# Antibody variants against a Mycobacteriales Superfamily II DNA helicase

A tryptophan on a helix of the Mycobacteriales Superfamily II DNA helicase sits where the heavy and light chains of this antibody Fv meet their target. Other tryptophans, several arginines and the target's C-terminal tail lie nearby.

Target: MADGPVYVVDRVVTRPGRAKDFIDCYLSEYAPGARERGMSLRAILVSPPIWFTDQTNTVTITWTLPDARAWWEMTWKGRPDASVGQWWDGVAALICTRSRSVAAAPEDVDGLCDV

Starting antibody: VH: QITLKESGPTLVKPTQTLTLTCTFSGFVLRTLLIIVSWIRQPPGKALEWLASINSFDLKLNNPSLKSRLTVTKDTSKNQVVLTMTNMDPVDTATYYCARTFVITDDWFKMDIWGQGTLVTVSS VL: DIQMTQSPSSLSTSVGDRVTITCRASQDIYGYLAWYQQKPGKAPKLLIYAADKLQSGVASRFSGSGSGTDFTFTISSLQPEDVATYFCQQDAGNAETFGQGTKLEIK

Modelled complex:
Amino acid sequence: MADGPVYVVDRVVTRPGRAKDFIDCYLSEYAPGARERGMSLRAILVSPPIWFTDQTNTVTITWTLPDARAWWEMTWKGRPDASVGQWWDGVAALICTRSRSVAAAPEDVDGLCDV
Amino acid sequence: QITLKESGPTLVKPTQTLTLTCTFSGFVLRTLLIIVSWIRQPPGKALEWLASINSFDLKLNNPSLKSRLTVTKDTSKNQVVLTMTNMDPVDTATYYCARTFVITDDWFKMDIWGQGTLVTVSS
Amino acid sequence: DIQMTQSPSSLSTSVGDRVTITCRASQDIYGYLAWYQQKPGKAPKLLIYAADKLQSGVASRFSGSGSGTDFTFTISSLQPEDVATYFCQQDAGNAETFGQGTKLEIK
Repeated sequence: MADGPVYVVDRVVTRPGRAKDFIDCYLSEYAPGARERGMSLRAILVSPPIWFTDQTNTVTITWTLPDARAWWEMTWKGRPDASVGQWWDGVAALICTRSRSVAAAPEDVDGLCDV
Repeated sequence: QITLKESGPTLVKPTQTLTLTCTFSGFVLRTLLIIVSWIRQPPGKALEWLASINSFDLKLNNPSLKSRLTVTKDTSKNQVVLTMTNMDPVDTATYYCARTFVITDDWFKMDIWGQGTLVTVSS
Repeated sequence: DIQMTQSPSSLSTSVGDRVTITCRASQDIYGYLAWYQQKPGKAPKLLIYAADKLQSGVASRFSGSGSGTDFTFTISSLQPEDVATYFCQQDAGNAETFGQGTKLEIK
């Protein structure tokens, strides 16, 4: 019934010294398509907050969608789009691992997910 | 705990319309992360996905059958209904409904299936 | 339409043997692949999702691997209760397709 924002969080462990390169590619190449699918960029965080040359960084990128319907519409557009998977393959040399999660504020969980 | 059960006619005649109901318990379709799908399996053959529906009436139909399929829901009754027009003997199959749990926009898992109902199309 | 091709179509082996079943997609499906077990007269049971993740309550002798177009399902040590047909399923787009299945029997 009532639902709040849905968050999509990318967590990317970049290869040593590659965090800045990854972020540049992400923002210039991935982000436009993500916005077209309805996502709004909320934050990019680098951990630790140092541009290492010889160690890994973790980059956390948070997107929002205004509600559950928008999240489903984004998902239905993105899954059949081969260019999304091709982009991630193309930057594989910059990353060690990645994961994506779907999230909501604690107070919104009951309105979004009810068993 | 979580169950789905298919119900409807087990015998239909060619050209008739099939209506099957999936009744589920232990979850509700109004969640963000849940899809209910219909899948069929002709005797001795591969599974074939028919249609899916989420809580927001966002629907997907198998393109090869799109003109024949309608999927609707009644969230207050925990039901999803499949309607398939112009039945033919080749449509004889066991029809399943299944729950898909969505982990992320990348990872879906069709984790709970109903027991299935055999529908025979015979003149 | 993404076609899924399984090999072999049937397999007969002994209790305790390692079983390997392969699935090939007609195009890149990345890691969006599931494996199911189906016993006669029963609904499919999900074993593996996302190519390599074990479903809750599934025995650890079952595993999956692969990405892109080539995927492998393994039973490390075959048990009598594993006699069934095994299917792969792609989940990369909005249309789901299933492999034709591999019938597994005990010698």

All structures and binding changes here are computed by a model, not measured. Numbering is sequential along each chain. Antibody residues are marked heavy or light, and the rest belong to the target. Each variant is built on and compared with the reference, the best design so far.

## Heavy D105->Y

Heavy D105, in CDR-H3, lies against W71, M74 and T75, with a backbone hydrogen bond to R79 and a salt bridge to R100. Tyrosine is predicted to be harmless, and the reference stays. The ring rests on M74, T75 and R100 and hydrogen-bonds to target Y30 and R100, which may offset the lost salt bridge.

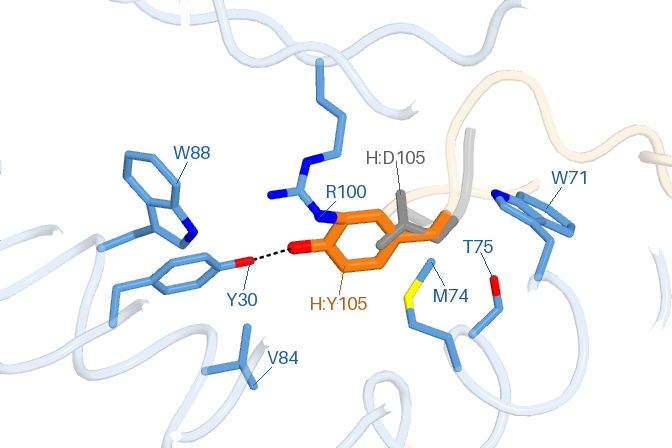
Heavy D105->Y, with the old side chain gray, the new one orange, and target residues including Y30, M74, T75 and R100 blue. These views use one predicted model apiece and draw its polar contacts as dashes; the text follows the consensus of the predictions, so the two can differ.

## Heavy G26->W

Heavy G26, in CDR-H1, has no lasting contact with the target. Predicted binding is about the same with tryptophan, so glycine remains. The large ring finds no steady partner either, suggesting that this position lies outside the interface.

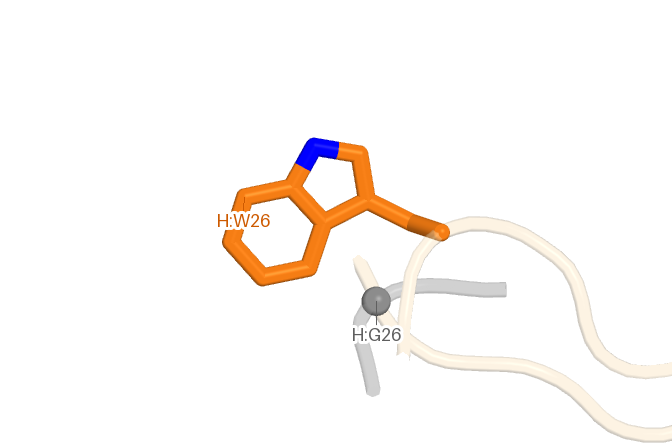
Heavy G26->W, with no target residue near enough to draw.

## Light Y30->K

Light Y30, in CDR-L1, rests on G85. Lysine comes out level in the prediction and is not kept. It still touches G85 and adds hydrogen bonds to the backbone of G78, R79 and D81. These may only repay the cost of pulling a flexible, charged side chain away from water.

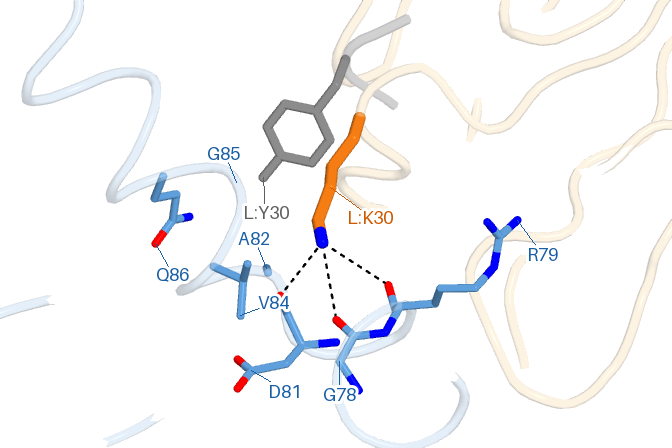
Light Y30->K beside target G78, R79, D81 and G85.

## Heavy T31->L / heavy T104->I / light Y30->Q / light D91->E

Heavy T31 grazes W72 and L112, while heavy T104 brushes W71 and the strand from R100 to target V102. Light Y30 touches G85, and light D91 holds R79 through a salt bridge and a backbone hydrogen bond. Together the replacements leave predicted binding essentially unchanged, and none is carried forward.

Heavy L31 reaches C113 and light Q30 adds a hydrogen bond to R98, but heavy I104 has no steady contact and light E91 loses the salt bridge. Gains and losses may cancel, though their separate effects are unknown.

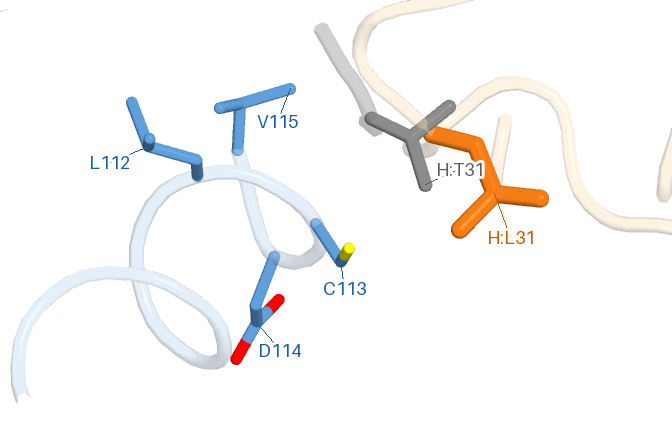
Heavy T31->L beside target L112, C113, D114 and V115.

## Heavy L60->R

Heavy L60, in CDR-H2, leans on W76. Arginine is predicted to be neither helpful nor harmful, so leucine stays. The W76 contact survives, probably because arginine can also lie along an aromatic ring.

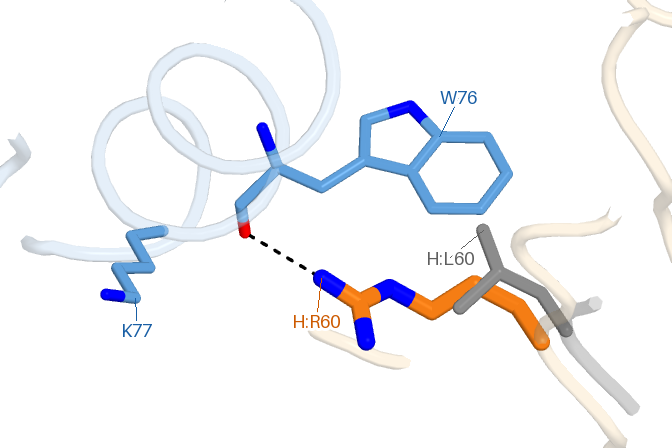
Heavy L60->R beside target W76 and K77.

## Heavy L32->M

Heavy L32, in CDR-H1, nestles among V6, A68, W71, L112 and C113, and its backbone hydrogen-bonds to that of L112. Methionine comes out ahead in the prediction and enters the reference. It keeps all these contacts except C113 and gains a backbone hydrogen bond to W72, which heavy F108 now also touches. A flexible, unbranched side chain may let the loop settle better into this hydrophobic pocket.

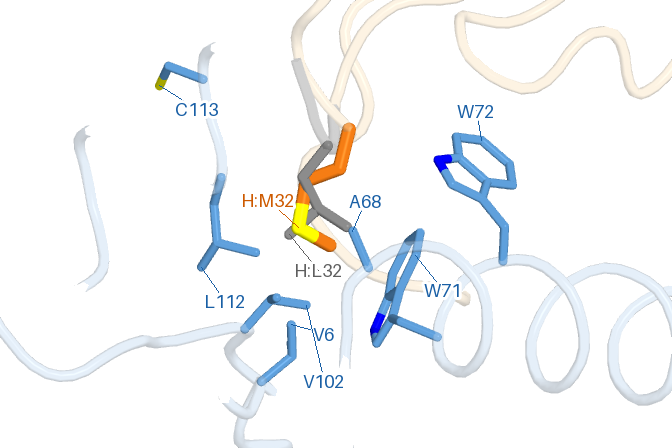
Heavy L32->M among target V6, A68, W71, W72 and L112.

## Heavy D105->R

In the new reference, heavy D105 touches M74 and T75 and retains its bonds to R79 and R100. Predicted binding is weaker with arginine, so aspartate stays. The new residue only brushes R100, and neighboring heavy D106 loses its backbone hydrogen bond to R79. Repulsion from the target's arginines is a likely cause.

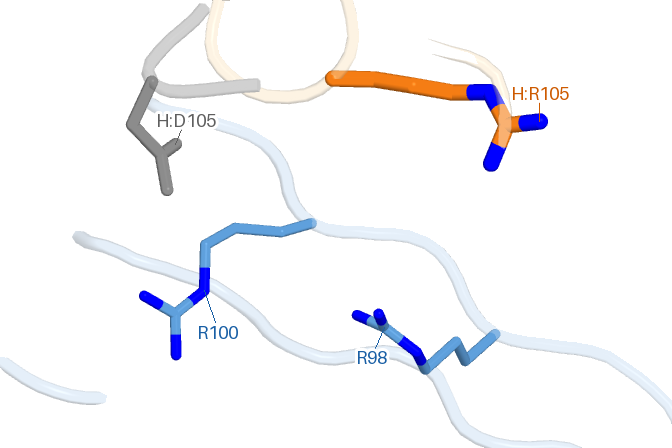
Heavy D105->R near target R98 and R100, with the old antibody laid onto the new pose.

## Heavy D105->E

This replacement lengthens the acid that sits by M74 and T75 and pairs with R100. It comes out behind in the prediction and is dropped. Glutamate keeps the bonds to R79 and R100 and lies against W71, T75 and R100, but it leaves M74, and heavy D106 again loses its bond to R79. Since uncharged tyrosine is tolerated in the starting antibody, fit appears to matter here as well as charge.

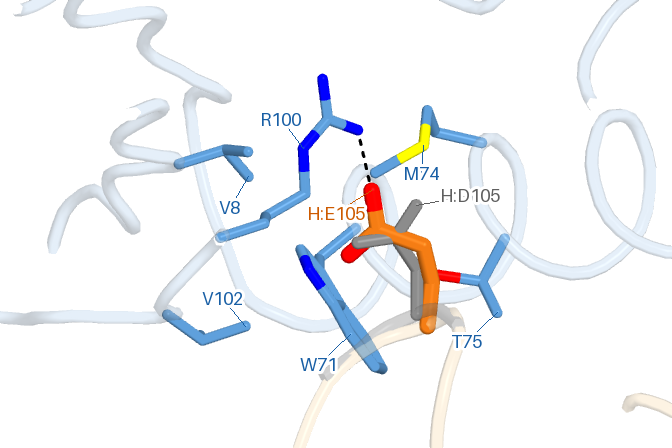
Heavy D105->E among target W71, M74, T75 and R100.

## Heavy D106->E

Heavy D106, in CDR-H3, meets the target through a backbone hydrogen bond to R79. Glutamate is predicted to be helpful, and this variant becomes the reference. It keeps that bond and adds a salt bridge to R98, which the extra methylene probably brings within reach. Light D28 and light Y30 also gain hydrogen bonds, to Q86 and R98 respectively, while light N94 releases W76 and P80.

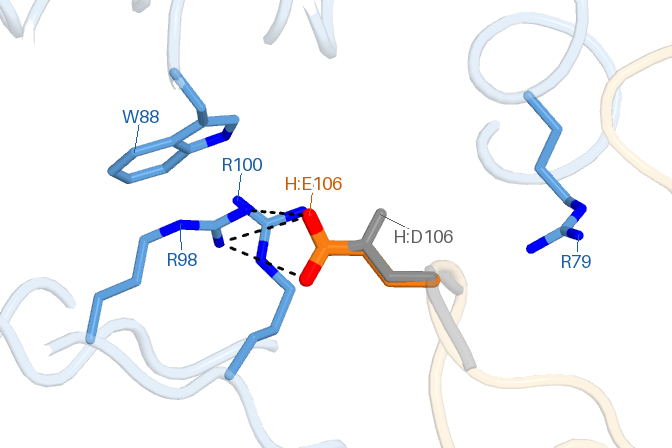
Heavy D106->E among target R79, W88, R98 and R100.

## Heavy V102->F

Heavy V102, in CDR-H3, is tucked against W71 and W72. With phenylalanine, predicted binding is far weaker, and valine is retained. The ring touches W71 and target V102 but not W72, and heavy D105 comes away from M74 and T75. The space seems too tight for a ring, which may lever the loop off the helix.

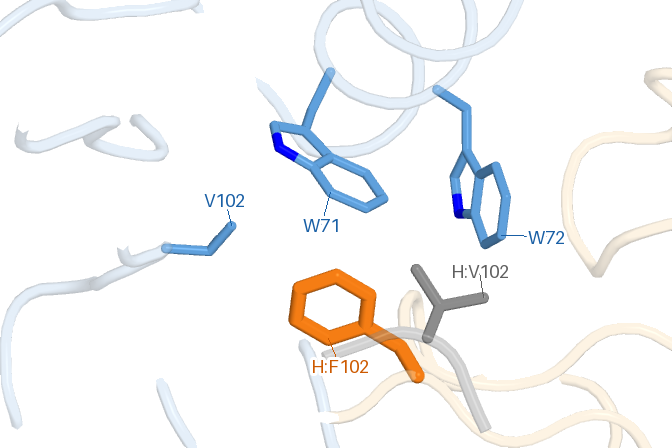
Heavy V102->F beside target W71, W72 and V102.

## Heavy T31->N

Heavy T31, in CDR-H1, makes only glancing contact with L112 and C113. Asparagine gives stronger predicted binding and is carried forward. It sits against C113, while heavy V28 reaches V115 and heavy R30 gains hydrogen bonds to the backbone of G111 and D114. The benefit plausibly comes from aligning the whole loop with the target's tail.

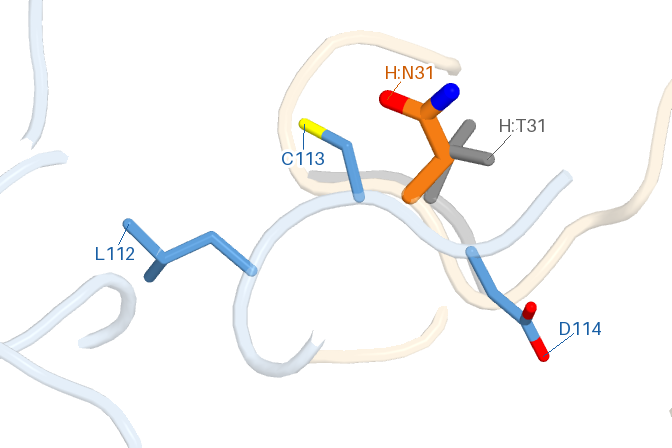
Heavy T31->N beside target L112, C113 and D114.

## Light A92->F

Light A92, in CDR-L3, just reaches R79 and P80. Phenylalanine is predicted to be harmless but brings no gain, so the reference stands. The ring meets A82, while light D28 loses its hydrogen bond to Q86 and sits near the like-charged D89. That exchange may cancel the added packing.

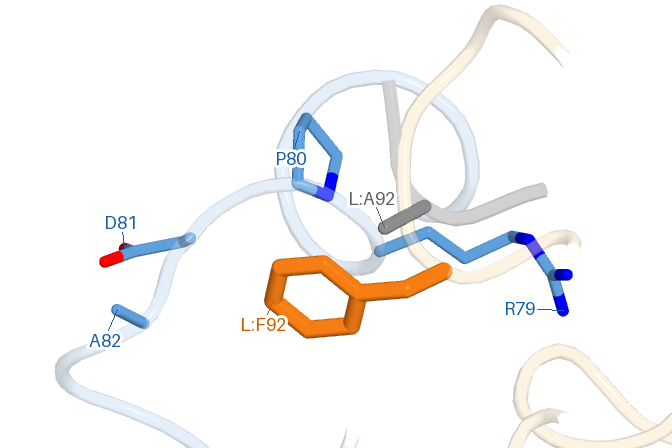
Light A92->F beside target R79, P80, D81 and A82.

## Heavy L58->M / heavy W107->I / light A92->F / light E96->W

Heavy L58, in CDR-H2, rests on W76, and heavy W107, in CDR-H3, skims R79. In CDR-L3, light A92 grazes R79 and P80, and light E96 has no stable partner on the target. The combination comes out ahead in the prediction, and all four replacements join the reference.

Heavy M58 spans W72 and W76, light W96 lies against W76, and light F92 covers P80 and A82. Heavy I107 still only skims R79. Fuller burial of the target's tryptophans may outweigh the polar contacts lost, including a salt bridge from heavy D57 to R69. No single replacement can take the credit, and light A92->F alone makes no clear difference.

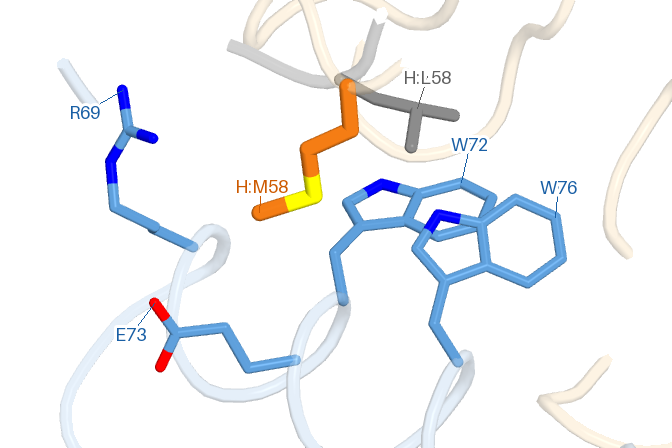
Heavy L58->M beside target R69, W72, E73 and W76.

## Heavy F108->W

Heavy F108, in CDR-H3, fits among W72, T75, W76 and R79. Tryptophan is predicted to be harmful and is not adopted. It touches the same residues and heavy E106 regains a backbone bond to R79, but heavy I35 loses W76. Crowding is possible, though the contacts do not clearly explain the result.

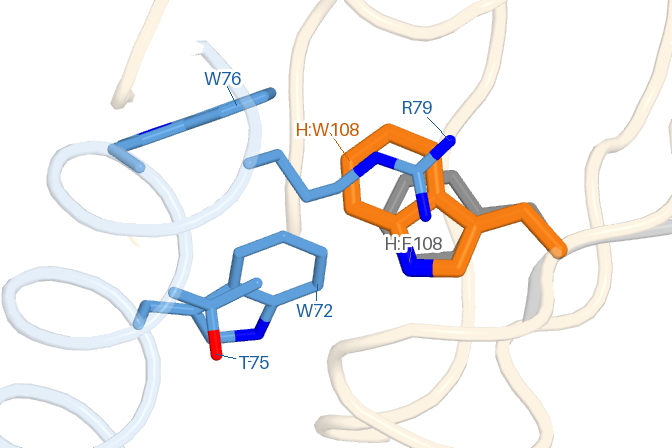
Heavy F108->W among target W72, T75, W76 and R79.

## Heavy L60->W

Heavy L60 still leans on W76. The tryptophan variant ties with the reference in the prediction, so leucine remains. Like leucine and arginine, it touches only W76, which suggests an edge position with room for varied side chains.

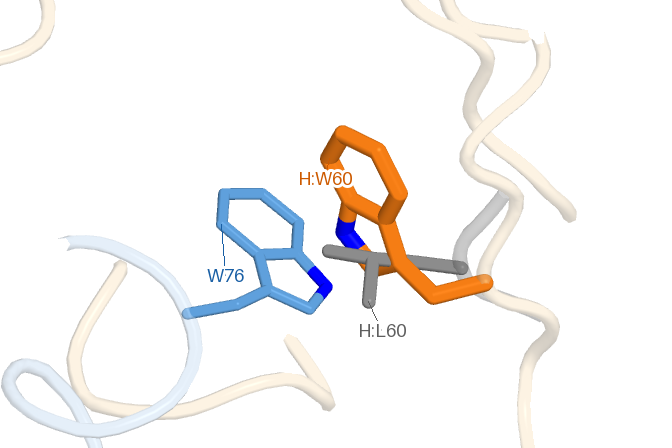
Heavy L60->W beside target W76.

## The resulting antibody

The best design carries heavy T31->N / L32->M / L58->M / D106->E / W107->I and light A92->F / E96->W. Its predicted binding is far stronger than the starting antibody's, and its interface is modelled with confidence.

Final antibody: VH: QITLKESGPTLVKPTQTLTLTCTFSGFVLRNMLIIVSWIRQPPGKALEWLASINSFDMKLNNPSLKSRLTVTKDTSKNQVVLTMTNMDPVDTATYYCARTFVITDEIFKMDIWGQGTLVTVSS VL: DIQMTQSPSSLSTSVGDRVTITCRASQDIYGYLAWYQQKPGKAPKLLIYAADKLQSGVASRFSGSGSGTDFTFTISSLQPEDVATYFCQQDFGNAWTFGQGTKLEIK

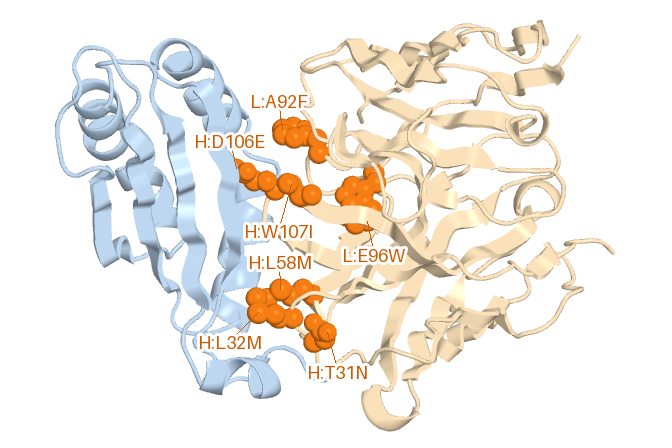
The whole final complex, with the target pale blue, the antibody pale orange, and side chains that differ from the start as orange spheres.

## What this target wants from a binder

The predictions favor closely fitted hydrophobic side chains around W71, W72 and W76: methionine at heavy 32, a small valine at heavy 102 and phenylalanine at heavy 108. Heavy M58, light F92 and light W96 extend the nonpolar contact, but are favored only as a set with heavy I107.

The target's arginines suit acids of particular lengths, with aspartate at heavy 105 facing R100 and glutamate at heavy 106 reaching R98. Light D91 pairs with R79. Along the tail, the predictions favor asparagine at heavy 31, next to the salt bridge from heavy R30 to D114.

They argue against phenylalanine at heavy 102 above all, and against tryptophan at heavy 108 and arginine or glutamate at heavy 105. Extra bulk at heavy 26 or heavy 60, or lysine's added hydrogen bonds at light 30, offers no predicted gain.